Researcher: What is the target, and where does the binder sit on it?

Modeller: It is the carrier domain of highly reducing polyketide synthase 19 from Pyricularia oryzae. The site spans several helices and their connecting loops, and the binder is an antibody Fv. Every structure here is predicted and every binding outcome is inferred from those predictions, with nothing measured.

Researcher: The target sequence is: AVAAQALELVADKFSNLVLVPRDRLDLLRPLSDVGVDSMLAAEFRGWIYQQLKVNVPYLTMLASTTTLTMLSELIAGKL

The starting antibody, numbered sequentially along each chain, is: VH: QVQLQESGAEVMKPGASVKISCKATGYTFTDDETEWMKQRPGGGLEYIGEILPLAGLTYYNEKFKGKATFTADTSSNTAYMQLSSLTSEDSAVYYCARIGIDGYYWGQGTTLTVSS VL: DIELTQSPATLSVTPGDSVSLSCRASQSIGDNLHWYQQKSHEPPRLLIKYADELESGIPSRFSGSGSGTDFTLSINSVETEDFGMYFCGQDYDFPLTFGGGTKLEIK

Backbone model:
């Protein structure tokens, strides 16, 4: 419920940041595999904070294990 | 309440190594990064780098690659920074910090003096 | 690396004066700019996070403004306890960087 709502929001933003259509995003693939670099991570972190007041650490964002699904669950646990 | 407790002041000779600890209490350590900072007398703050304890993932400021090494012990909620091949340029106060989730928390600082 | 340039280096004021401290970033960092106070022999203390959000427990005479490259810390009616060093720091991109500081001292 909350995690699914969070996932929808962050997936929509991520789609725009990496220029991948929403229906082609792999929600279980690490963000680093989709081409996220430090600049995109910074923008995404900033947007998440402004929208949801949740701070996602840099290394969490760039970790080889972090997926959109895992990110949405982390965010939901902090709402 | 969140607290970061650093190990005590050190006096070392050039060429030696030192290991500074940073014990976290008041929250679950493993989900967040621990940052390390250097401050020389009368000077500004320099970011050394950080560690994410869960995976041991690290980032080092290029200026400190080869100088600083980070480790963590998740069972004791303690992060460590080792400084090698000490010179007088390494004399400073070293802070650990947790910057992010629900505030900005700094350790009390560890003073390192390197002299002959 | 993103450079943060603080000015002035020193501000000499009398208690009761109002002051503004400047921090300029070498590139846009959005709102990812935080202000710290540091007194002698103490760790830094967070005052303002994300350019304009006052940290809990910090007196309301402190405020922050700006975004992008130009940021300001304001202290309305300086009190004697406010003298010390002030730093800005950014967490927009690696490596994290800090300004050189502004010393607020009694005139």
């Amino acid at each position: 419920a909350v995690a699914a709502q969070a996932l929808e929001l962050v997936a929509d933003k991520f789609s725009n940041l990496v220029l991948v259509p929403r229906d082609r995003l792999d929600l279980l693939r690490p963000l680093s595999d989709v081409g996220v670099d430090s600049m995109l991570a910074a923008e995404f972190r900033g947007w998440i904070y402004q929208q949801l007041k949740v701070n996602v650490p840099y290394l969490t964002m760039l970790a080889s294990t972090t997926t959109l699904t895992m990110l949405s669950e982390l965010i939901a646990g902090k709402l | 309440q969140v607290q970061l407790q650093e190990s005590g002041a050190e006096v070392m000779k050039p060429g030696a190594s030192v290991k500074i600890s940073c014990k976290a209490t008041g929250y679950t350590f493993t989900d967040d990064e621990t940052e390390w900072m250097k401050q020389r007398p009368g000077g500004g703050l320099e970011y050394i780098g950080e560690i994410l304890p869960l995976a041991g993932l690290t980032y080092y400021n290029e200026k400190f690659k080869g100088k600083a090494t980070f480790t963590a012990d998740t069972s004791s909620n303690t992060a460590y920074m080792q400084l090698s091949s000490l010179t007088s340029e390494d004399s400073a106060v070293y802070y650990c910090a947790r910057i992010g989730i629900d505030g900005y928390y700094w350790g009390q600082g560890t003073t390192l003096t390197v002299s002959s | 690396d993103i450079e943060l340039t603080q000015s002035p280096a020193t501000l000499s004021v009398t208690p009761g004066d109002s002051v503004s401290l400047s921090c300029r970033a070498s590139q846009s960092i959005g709102d990812n700019l935080h202000w710290y106070q540091q007194k002698s022999h103490e760790p830094p203390r967070l005052l303002i996070k994300y350019a304009d959000e006052l940290e809990s427990g910090i007196p309301s005479r402190f405020s922050g403004s700006g975004s992008g490259t130009d940021f300001t810390l304001s202290i309305n009616s300086v009190e004697t306890e406010d003298f010390g060093m002030y730093f800005c720091g950014q967490d927009y991109d690696f490596p994290l960087t800090f300004g050189g500081g502004t010393k607020l001292e009694i005139k």

What does heavy-chain I101W, in CDR-H3, do?

Modeller: It brings a predicted gain and becomes the running best. The starting antibody cannot be placed reliably on the target. With tryptophan, the side chain lies against target Val54, Val56, Pro57, Thr60, Leu74 and Lys78, while its backbone hydrogen-bonds to that of target Asn55. The broad ring probably helps by covering this largely nonpolar patch.

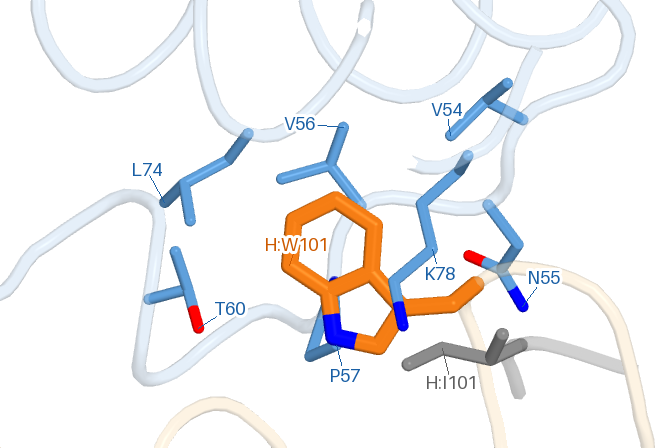
Heavy-chain I101W, with the old side chain gray, the new one orange and target residues blue, including Val54, Pro57, Leu74 and Lys78. These views use one predicted model apiece and draw its polar contacts as dashes; the text counts only contacts that most of the models share.

Researcher: What about light-chain D93L, in CDR-L3?

Modeller: This is a predicted gain, and it is kept. Aspartate hydrogen-bonds to target Tyr58, whereas leucine rests against target Ser38 and Met39. Heavy-chain Tyr104 and light-chain Asp91 also lose their hydrogen bonds to target Asn55, so the new packing appears to outweigh some polar contact.

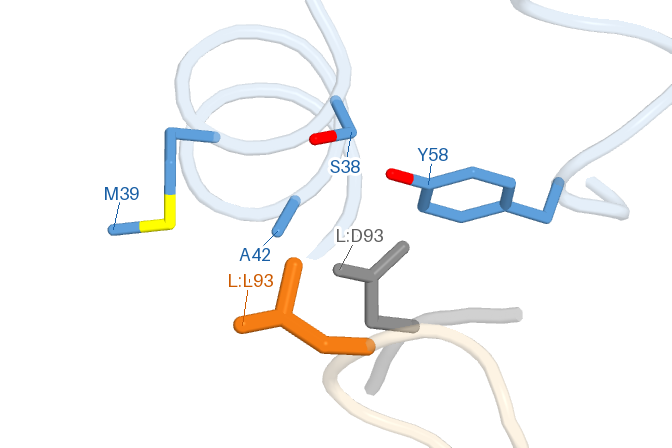
Light-chain D93L with target Ser38, Met39, Ala42 and Tyr58.

Researcher: And light-chain Y92A, next door?

Modeller: A predicted loss follows, so tyrosine stays. Its ring sits against target Ala42, and with alanine the complex has no dependable arrangement. A methyl group is presumably too small to replace the ring against that helix.

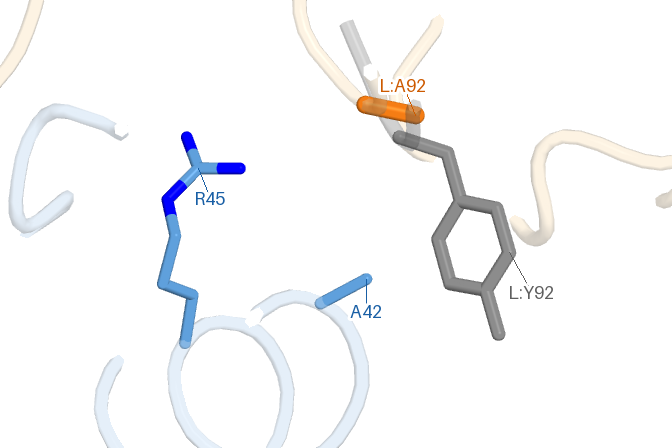
Light-chain Y92A with target Ala42 and Arg45.

Researcher: How does a candidate with heavy-chain E33Y, in CDR-H1, and heavy-chain W101E fare?

Modeller: It suffers a large predicted loss and is dropped. In the running best, heavy-chain Glu33 contacts target Pro57 and Leu59 and hydrogen-bonds to the latter's backbone, while heavy-chain Trp101 covers the nonpolar patch. The candidate has no reliable placement. Putting a charge on that patch is a plausible cause, but the two mutations are not separated.

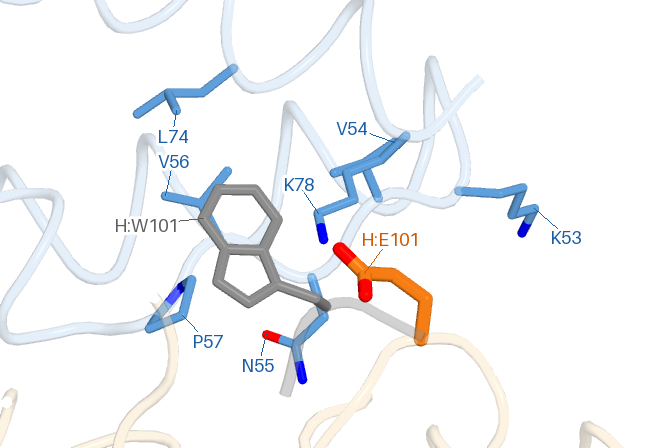
Heavy-chain W101E laid onto the earlier design's pose, with target residues including Val54, Val56, Leu74 and Lys78.

Researcher: What happens with light-chain D31N, in CDR-L1?

Modeller: The prediction is essentially unchanged, and the running best stands. Aspartate hydrogen-bonds to target Gln50, while asparagine finds no lasting partner. Heavy-chain Tyr104 and light-chain Asp91 regain their hydrogen bonds to target Asn55, which may compensate.

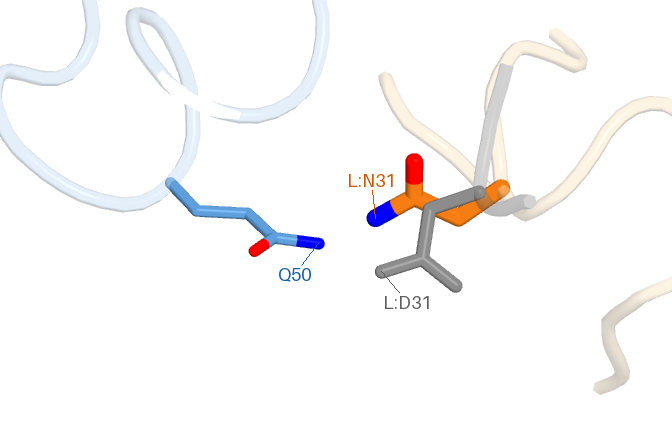
Light-chain D31N with target Gln50.

Researcher: What about heavy-chain E50L, in CDR-H2, together with heavy-chain W101Y?

Modeller: The predicted loss is large, and neither is kept. Beforehand, heavy-chain Glu50 lies against target Leu59 and heavy-chain Trp101 spans its patch. Afterwards the antibody's position is too uncertain to read contacts from. Tyrosine may fit the patch poorly, or leucine may disturb the surface facing target Leu59, but either mutation or both could be responsible.

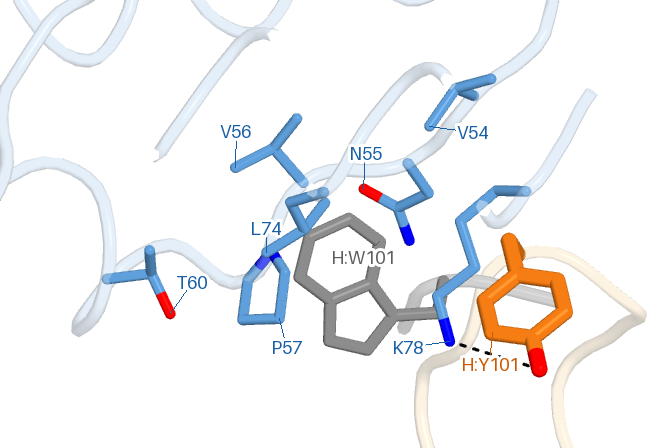
Heavy-chain W101Y with target residues including Val54, Pro57, Thr60 and Leu74.

Researcher: And light-chain N32Q, in CDR-L1?

Modeller: That yields a predicted gain and joins the running best. Asparagine has no persistent contact, while glutamine just brushes target Ala42, Arg45 and Gly46. Its extra methylene may help it reach the helix, though such faint contact hardly explains the result.

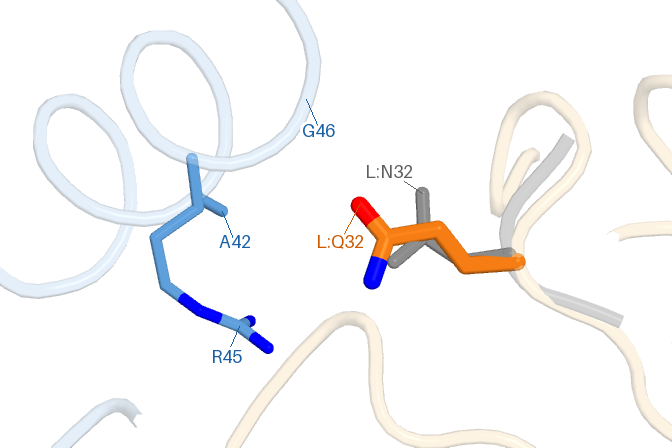
Light-chain N32Q with target Ala42, Arg45 and Gly46.

Researcher: What does heavy-chain D31Y, in CDR-H1, do?

Modeller: Predicted binding stays about level, so aspartate remains. It only grazes target Thr60, and tyrosine makes no consistent contact. A bigger ring seems to offer little when it finds no surface to rest on.

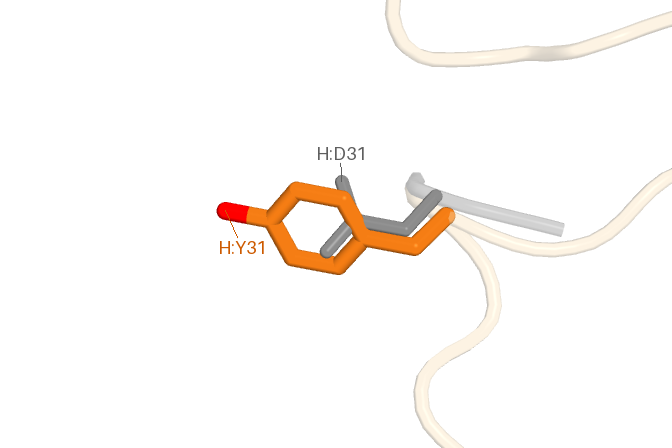
Heavy-chain D31Y, with no target residue near enough to draw.

Researcher: How about heavy-chain L57D, in CDR-H2, with light-chain F94L, in CDR-L3?

Modeller: Together they give a predicted gain, and both carry forward. Heavy-chain Asp57 keeps the leucine's contact with target Ala63 and adds hydrogen bonds to the backbone and side chain of target Ser64, whose donors suit a carboxylate. Light-chain Leu94 retains the phenylalanine's contact with target Tyr58 but gives up target Leu59.

Elsewhere, heavy-chain Asp31 meets target Leu74, heavy-chain Ala55 meets target Thr65, and heavy-chain Asp32 forms a salt bridge with target Lys78. Light-chain Leu93 leaves target Met39. The new polar bonds are an appealing explanation, but neither mutation can be credited alone.

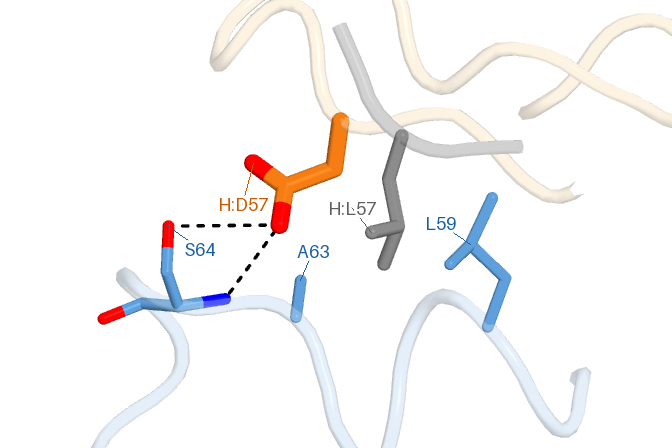
Heavy-chain L57D with target Leu59, Ala63 and Ser64.

Researcher: What if heavy-chain W101I restores the starting residue?

Modeller: There is little predicted difference, and tryptophan stays. Isoleucine still touches target Val54, Leu74 and Lys78, but loses Val56, Pro57, Thr60, Ile75 and the backbone bond to Asn55. Heavy-chain Gly100 now hydrogen-bonds through its backbone to target Asn55 as heavy-chain Tyr104 lets go, and heavy-chain Asp102 replaces heavy-chain Asp32 in pairing with target Lys78. The contact with target Thr65 disappears.

With the other accumulated mutations, the interface apparently tolerates a smaller hydrophobic residue. A mutation's value can depend on its background.

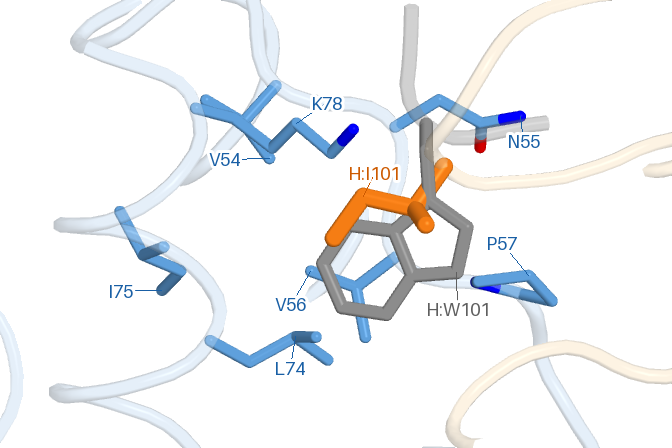
Heavy-chain W101I with target residues including Val54, Asn55, Leu74 and Lys78.

Researcher: And light-chain D91S, in CDR-L3?

Modeller: It comes out as a predicted loss and is set aside. Aspartate forms a salt bridge with target Arg45 and a hydrogen bond with target Asn55. Serine keeps only the backbone hydrogen bond that both make to that arginine. Other contacts shift, with light-chain Leu93 gaining target Met39 and Ala42 while heavy-chain Asp31 and Ala55 lose their packing. The missing negative charge is the likeliest cause.

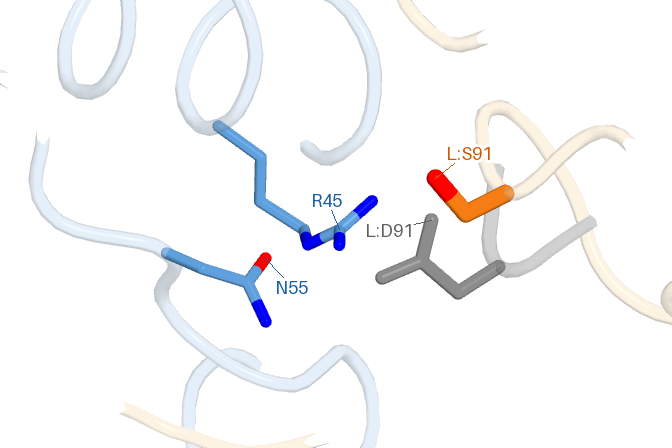
Light-chain D91S with target Arg45 and Asn55.

Researcher: What comes of heavy-chain T58W, in CDR-H2, plus light-chain Y50H, in CDR-L2?

Modeller: A predicted gain makes this candidate the running best. At heavy-chain position 58, threonine and tryptophan alike only skim target Leu59. Light-chain His50 sits against target Tyr49 and Asn55 as tyrosine does, but lacks its hydrogen bond to that asparagine. These contacts do not explain the gain or show which mutation supplies it.

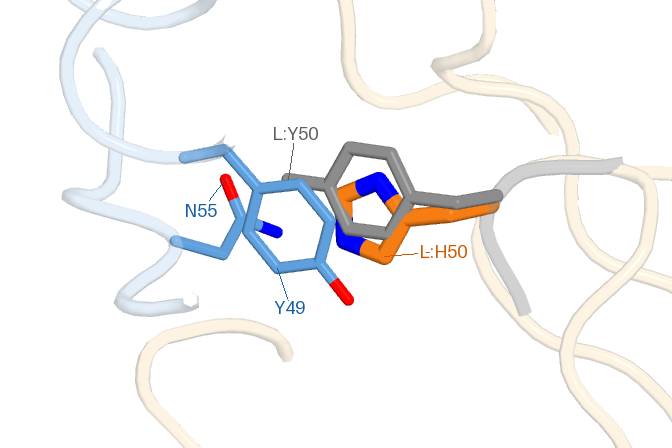
Light-chain Y50H with target Tyr49 and Asn55.

Researcher: How does heavy-chain W101N fare?

Modeller: The result is a predicted loss, so tryptophan is retained. Of the whole patch under the ring, asparagine reaches only target Lys78, and the backbone bond to target Asn55 goes. Heavy-chain Asp31, Ala55 and Tyr104 lose contacts too, although heavy-chain Glu33 and light-chain Leu93 gain some. Since isoleucine is tolerated here, polarity probably matters more than the reduction in size.

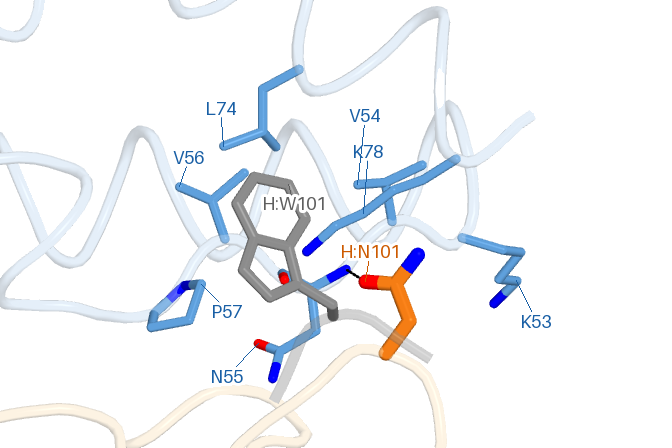
Heavy-chain W101N with target residues including Val54, Val56, Leu74 and Lys78.

Researcher: What about heavy-chain L54I, in CDR-H2?

Modeller: It is about neutral in the prediction and is not adopted. Leucine has only a glancing contact with target Met70, and isoleucine has none that persists. Heavy-chain Ala55 also slips off target Thr65, suggesting that this edge of the interface contributes little.

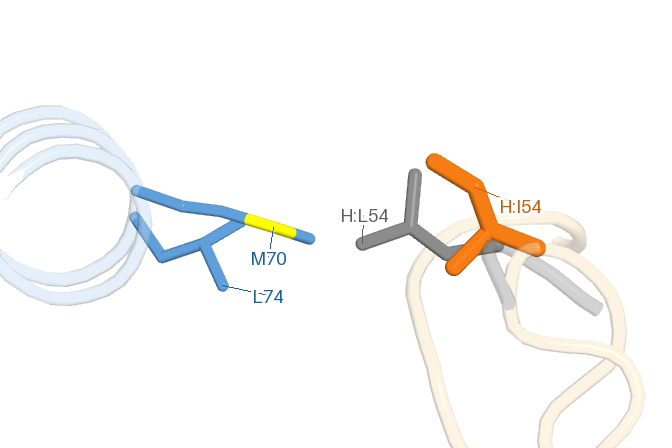
Heavy-chain L54I with target Met70 and Leu74.

Researcher: And heavy-chain E33S combined with heavy-chain L54I?

Modeller: No appreciable change is predicted, leaving the running best as it is. Heavy-chain Glu33 lies against target Pro57 and Leu59 and hydrogen-bonds to target Thr60, and serine holds none of these. Heavy-chain Ile54 now settles against target Met70, which leucine only brushes, while the contact with target Thr65 is again lost. Either the new packing compensates, or the glutamate matters less than its contacts suggest.

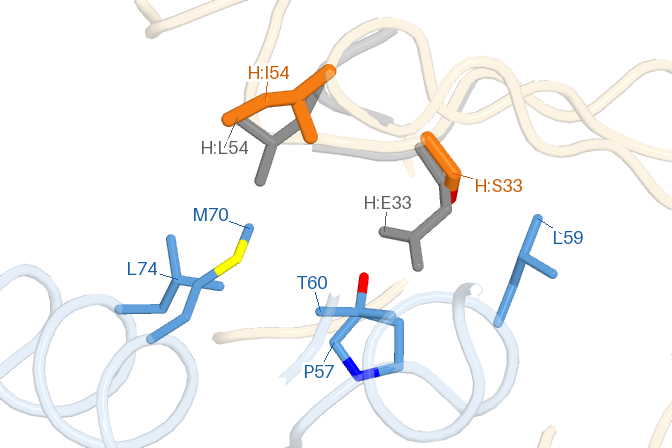
Heavy-chain E33S and L54I with target Pro57, Leu59, Thr60, Met70 and Leu74.

Researcher: Which design is best overall?

Modeller: It carries heavy-chain L57D, T58W and I101W with light-chain N32Q, Y50H, D93L and F94L. It shows a large predicted gain over the start, with moderate confidence in the modelled interface.

Its sequence is: VH: QVQLQESGAEVMKPGASVKISCKATGYTFTDDETEWMKQRPGGGLEYIGEILPLAGDWYYNEKFKGKATFTADTSSNTAYMQLSSLTSEDSAVYYCARIGWDGYYWGQGTTLTVSS VL: DIELTQSPATLSVTPGDSVSLSCRASQSIGDQLHWYQQKSHEPPRLLIKHADELESGIPSRFSGSGSGTDFTLSINSVETEDFGMYFCGQDYLLPLTFGGGTKLEIK

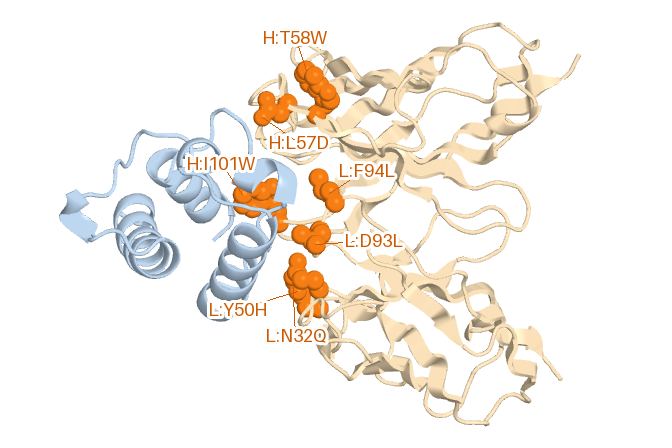
The whole final complex, with the target pale blue, the binder pale orange and side chains that differ from the start as orange spheres.

Researcher: What does this target want from a binder?

Modeller: The predictions favor a hydrophobic side chain at heavy-chain position 101, over the patch around target Val54 and Leu74. Tryptophan covers it most fully, though isoleucine does about as well in a more developed interface. In CDR-L3, they favor light-chain Asp91 opposite target Arg45, the ring of light-chain Tyr92 against target Ala42, and nonpolar light-chain Leu93 beside target Ser38 and Tyr58. Glutamine is preferred to asparagine at light-chain position 32, for less clear reasons.

Heavy-chain Asp57 appears well suited to accepting hydrogen bonds from target Ser64, but its support comes only from a paired mutation, as does that for heavy-chain Trp58 and light-chain His50 and Leu94.

The predictions argue against a small polar residue at heavy-chain position 101, removing the charge at light-chain position 91, or trimming light-chain Tyr92 to alanine. Least favored are the heavy-chain combinations E33Y with W101E and E50L with W101Y.